# Designing a minibinder against a DUF4174 domain-containing protein

The site on this DUF4174 domain-containing protein from Hyphomicrobiaceae mixes hydrophobic side chains, exposed backbone and charges of both signs. A binder has to cover the greasy parts without stranding the polar groups between them.

Target sequence: MNINHIAWSGALLCLTAAAAPLDASATPLKSVQWKNRPLLVFAPSPEHPLLARQRAEIGRVMSGMIERDMIVVEIVGKSLRTVVGRSPSGGAVAFRRHYGVGLDAFRIILVGKDGGRKLVSSKVVSSRKLFGLIDSMPMRRDEIRRKQ

Starting binder, a helical protein of 94 residues: DEDEELILEVFGKMDPEIRIKAKKIIKKIKEGKATKEELKEIISLAYRAMIFVDEQLYGKKPKWFTDEELERLDKLLEKLAQLAYEIYKELKKQ

The starting design met the target through its third and fourth helices. Nothing here was measured: the structures were computed, and each effect on binding reflects how a predictive model judged the interface. Every variant was built on, and compared with, the best design so far, called the reference.

## Variant 1

The first replacement was tyrosine 58 to arginine, in the binder's third helix, where the ring had rested against the target's Pro46 and Glu47. The variant came out ahead in the prediction and became the reference. Arginine kept the proline contact and formed a salt bridge with Glu47. That charge pairing may have offset losses elsewhere, including the bridge from binder Asp54 to target Arg81.

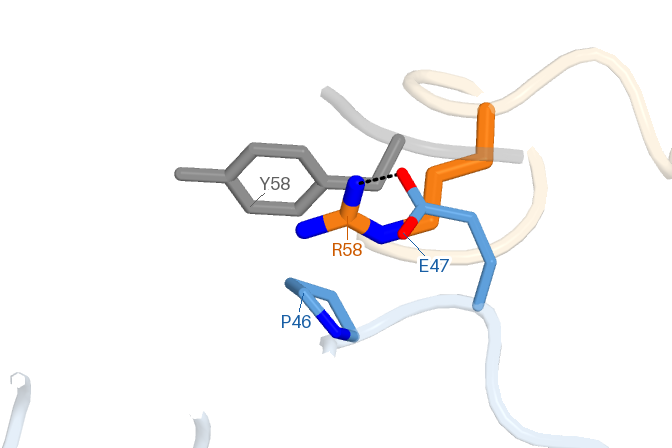
Tyrosine 58 to arginine, with the old side chain in gray, the new one in orange and the target's Pro46 and Glu47 in blue. Dashes in these pictures mark polar contacts in a single prediction; the text counts only contacts that most of the models share.

## Variant 2

The fourth helix received tyrosine 85 to methionine and tyrosine 88 to glutamate. Binder Tyr85 had hydrogen-bonded to the target's Asn36 and lain against Val84 and Gly85, while binder Tyr88 covered the target's Ile66. The pair came out far behind in the prediction and was dropped. The model could no longer place the binder reliably. Removing both rings and putting a charge near a hydrophobic patch probably hurt, though the two effects could not be separated.

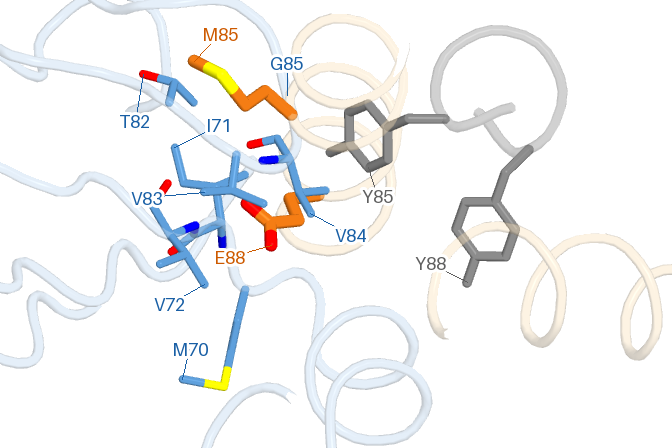
Tyrosine 85 to methionine and tyrosine 88 to glutamate, overlaid on the earlier pose near target residues including Ile71, Val84 and Gly85.

## Variant 3

Glutamate 78 to lysine was combined with glutamine 82 to asparagine, both in the fourth helix. The glutamate had only grazed the target's Arg81 and Thr82, and the glutamine had hydrogen-bonded to the target backbone at Val83 and Gly85.

In the prediction this variant came out ahead, and both replacements were kept. Binder Lys78 made hydrogen bonds to target Thr82, including its backbone, while binder Asn82 retained the bond to Gly85. The binder also shifted, bringing its Ile43 against target Met62 and its Tyr85 against target Ile66. Lysine's reach and ability to donate hydrogen bonds plausibly suited this edge, but neither replacement was tested alone.

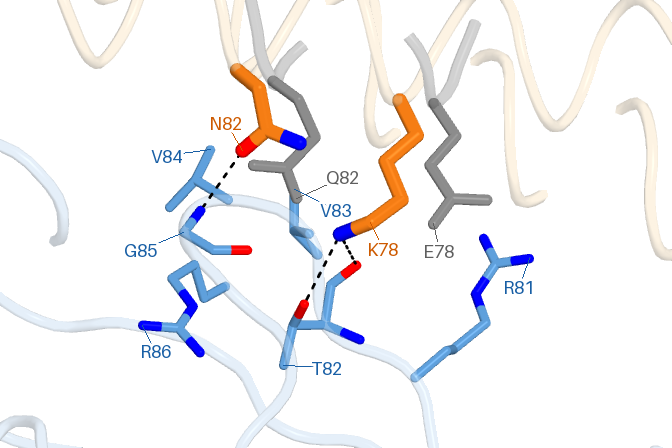
Glutamate 78 to lysine and glutamine 82 to asparagine beside the target stretch from Arg81 to Arg86.

## Variant 4

Arginine 58 to tyrosine was paired with tyrosine 88 to leucine. By now the arginine touched only the target's Pro46, and the tyrosine still covered its Ile66. The prediction put the pair behind, so the reference stood. Binder Tyr58 met the proline and binder Asp54 regained its bridge to target Arg81, but Leu88 hardly reached Ile66, which binder Tyr85 also left. Poorer coverage of that hydrophobic side chain was a likely cost.

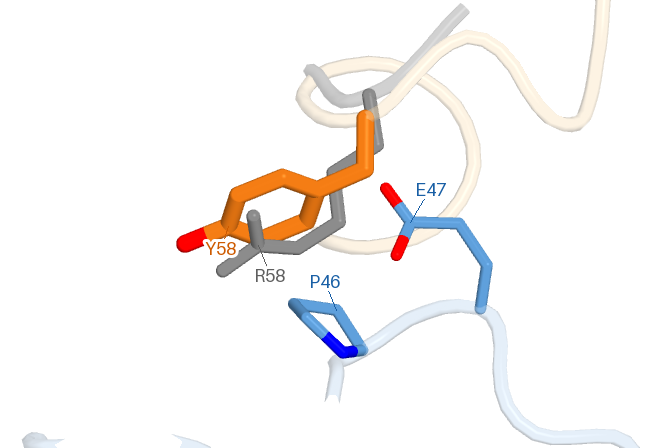
Arginine 58 to tyrosine beside the target's Pro46 and Glu47.

## Variant 5

Lysine 79 to glutamate reversed a fourth-helix charge that had no lasting contact with the target. The variant came out level in the prediction and was not adopted. The glutamate found no partner either, which probably explained the indifference.

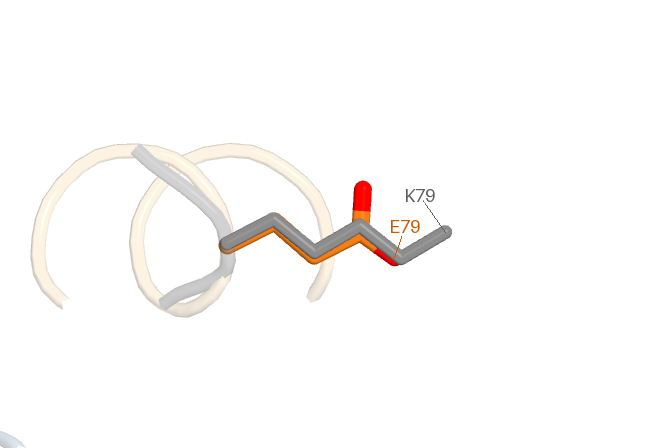
Lysine 79 to glutamate, with no target residue near enough to draw.

## Variant 6

Asparagine 82 to methionine came with tyrosine 85 to leucine. The asparagine had bonded to the target's Gly85 backbone, and the tyrosine had bonded to its Asn36 while touching Ile66 and Val84. This combination fell far behind in the prediction and was discarded. Methionine merely rested on Gly85, leucine reached only Val84, and binder Lys78 lost a bond to target Thr82. Purely hydrophobic side chains seemed a poor match for a surface that also offered hydrogen bonds.

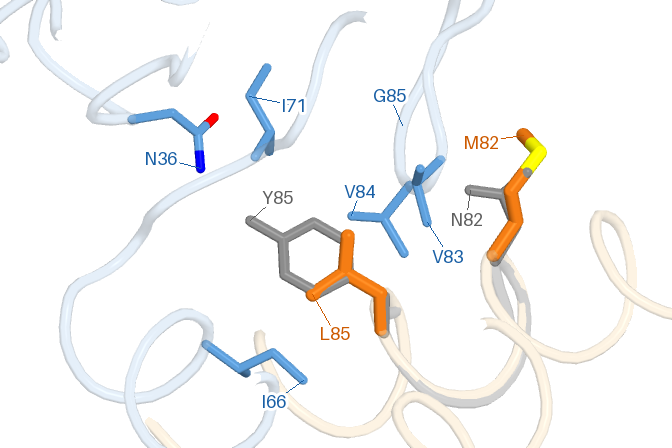
Asparagine 82 to methionine and tyrosine 85 to leucine near the target's Asn36, Ile66, Val84 and Gly85.

## Variant 7

Isoleucine 51 to alanine shortened a third-helix side chain that had leaned on the target's Arg55. It came out behind in the prediction, leaving the reference unchanged. Alanine made no lasting contact and was probably too small to reach the arginine, whose long hydrocarbon stem offers a packing surface.

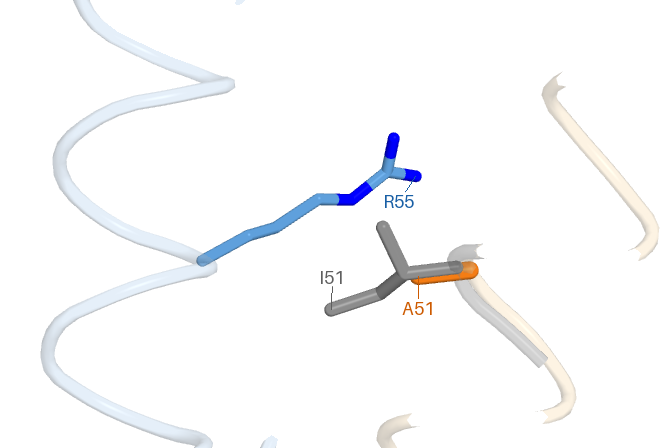
Isoleucine 51 to alanine beside the target's Arg55.

## Variant 8

The replacements were isoleucine 7 to valine, in the first helix and without steady target contact, and arginine 48 to asparagine, in the third helix against the target's Gly59. The prediction was about even, and neither was retained. Binder Asn48 gained a hydrogen bond to the Gly59 backbone while binder Ser44 lost its own, so one donor may simply have displaced another.

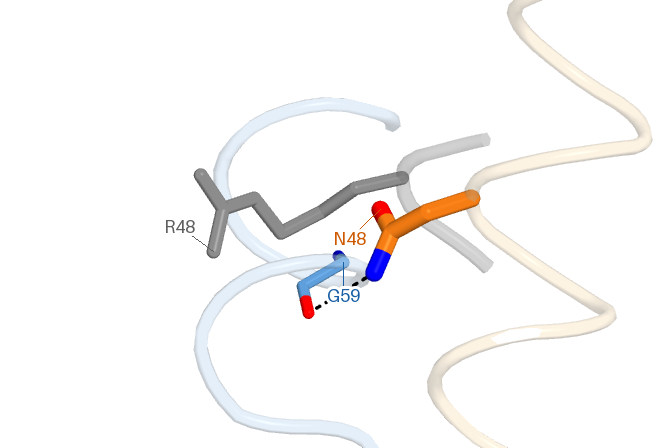
Arginine 48 to asparagine beside the target's Gly59.

## Variant 9

Glutamate 41 to aspartate was made alongside arginine 58 to lysine, both in the third helix. The glutamate had no regular partner, and the arginine touched the target's Pro46. Although conservative, the pair came out behind in the prediction and was set aside. Aspartate remained unengaged and lysine still met the proline. Binder Lys40 stopped packing against target Glu67, but the contacts gave no clear explanation.

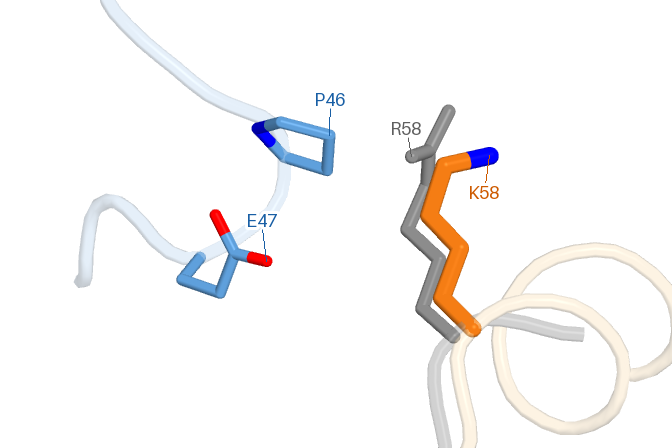
Arginine 58 to lysine beside the target's Pro46 and Glu47.

## Variant 10

Isoleucine 51 to valine was combined with arginine 58 to tyrosine. The old residues had touched the target's Arg55 and Pro46, respectively. Together they came out ahead in the prediction, giving a new reference.

Valine still reached Arg55, and binder Tyr58 spanned the target's Pro46 and Glu47. Binder Tyr47 also settled against target Arg55, and binder Asp54 bridged to target Arg81 again. The smaller valine may have let the helix seat better. Tyrosine had now been displaced in variant 1 and restored with opposite outcomes in variants 4 and 10, so its value appeared to depend on the accompanying residues.

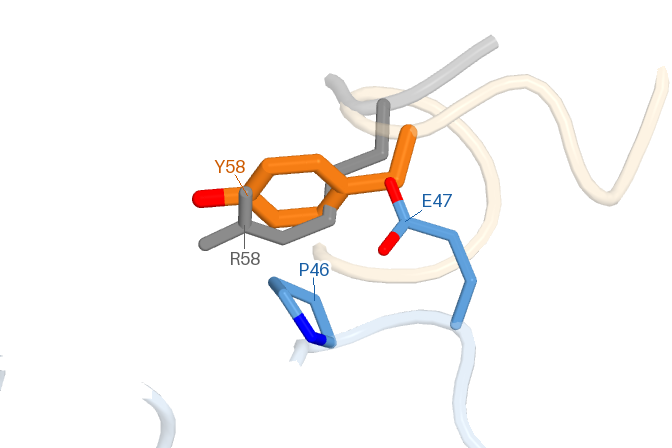
Arginine 58 to tyrosine near the target's Pro46 and Glu47.

## Variant 11

The third helix received isoleucine 43 to leucine and tyrosine 47 to phenylalanine. The isoleucine had covered the target's Met62 and Ile66. The tyrosine had nestled among the target's Arg55, Ile58, Gly59, Met62 and Val83, hydrogen-bonding to its Glu74. The variant landed behind in the prediction and was not kept. Phenylalanine preserved the packing but lacked the hydroxyl for Glu74, and leucine lost Met62. Either loss could have been responsible.

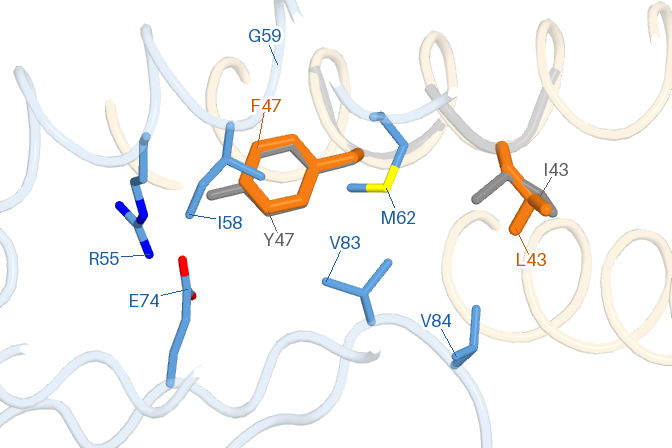
Isoleucine 43 to leucine and tyrosine 47 to phenylalanine among target residues including Arg55, Ile58, Met62, Glu74 and Val83.

## Variant 12

Lysine 60 to tyrosine altered a binder loop residue lying against the target's Glu47. It came out neither ahead nor behind in the prediction, and lysine stayed. Tyrosine kept the contact and added a hydrogen bond to the Glu47 backbone, perhaps worth little where water could compete.

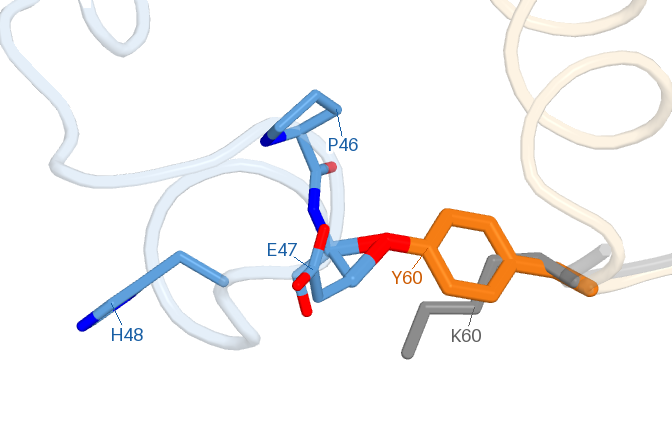
Lysine 60 to tyrosine beside the target's Pro46, Glu47 and His48.

## Variant 13

Tyrosine 47 to proline was paired with asparagine 82 to glycine. The tyrosine had filled the target pocket around Ile58, Met62 and Glu74, and the asparagine had touched the target's Val84 and bonded to its Gly85 backbone. The prediction placed this variant far behind, and it was abandoned. No dependable binding arrangement emerged. Besides removing contacts, proline and glycine both tend to destabilize helices, so both contact helices may have suffered.

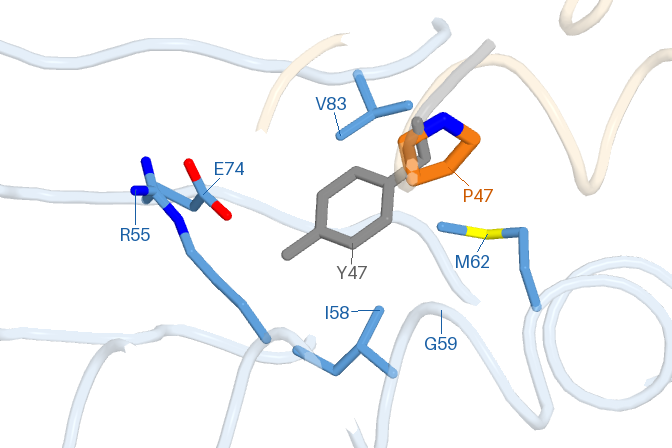
Tyrosine 47 to proline, overlaid on the earlier pose among the target's Arg55, Ile58, Gly59, Met62, Glu74 and Val83.

## Variant 14

Serine 44 to asparagine, in the third helix, accompanied lysine 92 to glutamate, in the fourth. The serine had bonded to the target's Gly59 backbone and touched its Met62, and the lysine had bridged to its Asp69. The pair came out behind in the prediction and was dropped. Asparagine kept only the Met62 contact, and glutamate put a like charge beside Asp69. New salt bridges, from binder Glu92 to target Lys147 and binder Lys89 to target Asp69, apparently did not compensate.

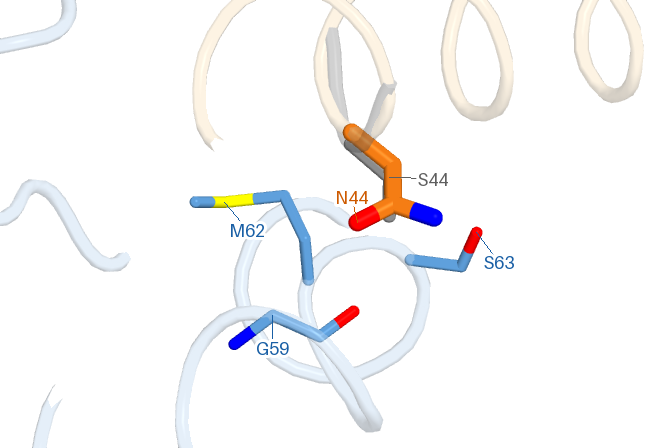
Serine 44 to asparagine beside the target's Gly59, Met62 and Ser63.

## Variant 15

Tyrosine 88 to tryptophan enlarged the binder ring resting on the target's Ile66. The variant drew level with the reference in the prediction and was not adopted. Tryptophan covered Ile66 and also reached the target's Glu67, suggesting that either ring served and extra area added little.

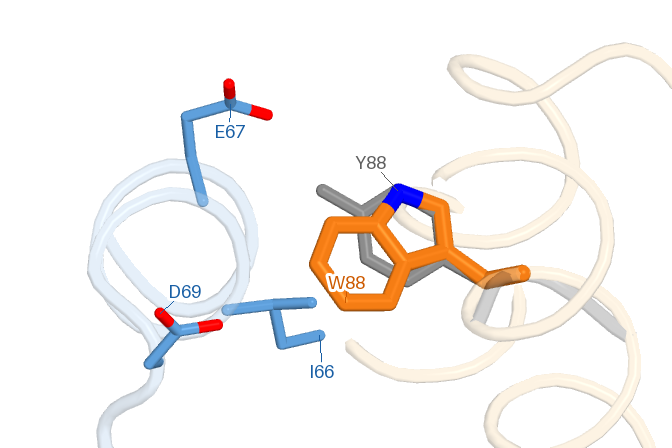
Tyrosine 88 to tryptophan near the target's Ile66, Glu67 and Asp69, with the old binder overlaid on the new pose.

## The resulting design

Variant 10 was the best overall, coming out far ahead of the start in the prediction, with a confidently modelled interface. Its net replacements were isoleucine 51 to valine, glutamate 78 to lysine and glutamine 82 to asparagine.

Final binder sequence: DEDEELILEVFGKMDPEIRIKAKKIIKKIKEGKATKEELKEIISLAYRAMVFVDEQLYGKKPKWFTDEELERLDKLLKKLANLAYEIYKELKKQ

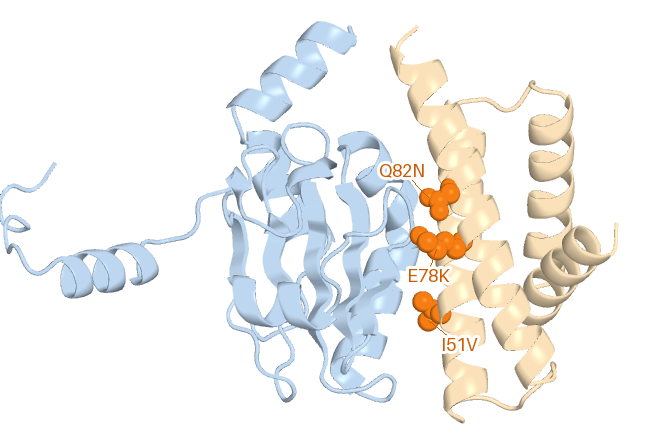
The final complex, with the target in pale blue, the binder in pale orange and side chains differing from the start as orange spheres.

## What this target wants

The predictions favored tyrosines at binder positions 47 and 85, where a ring could pack while its hydroxyl reached the target's Glu74 or Asn36. They also favored an aromatic at binder position 88 over target Ile66, Ile43 against target Met62, and a branched hydrophobic residue at binder position 51 against target Arg55.

Around that core, the favored binder carried hydrogen-bond donors facing the target backbone: Ser44, Lys78 and Asn82. Its Asp54 and Asp74 paired with the target's arginines, and its Lys40 and Lys92 with the target's Glu67 and Asp69. The choice at binder position 58 depended on context, while the replacements tried at 7, 48, 60 and 79 made little difference.

The predictions disfavored alanine at binder position 51 and variants that stripped the key rings or hydrogen-bonding groups, put proline and glycine in the contact helices, or placed an acid beside the target's Asp69. Most of that evidence came from paired replacements, so it applied more firmly to the combinations than to any single residue.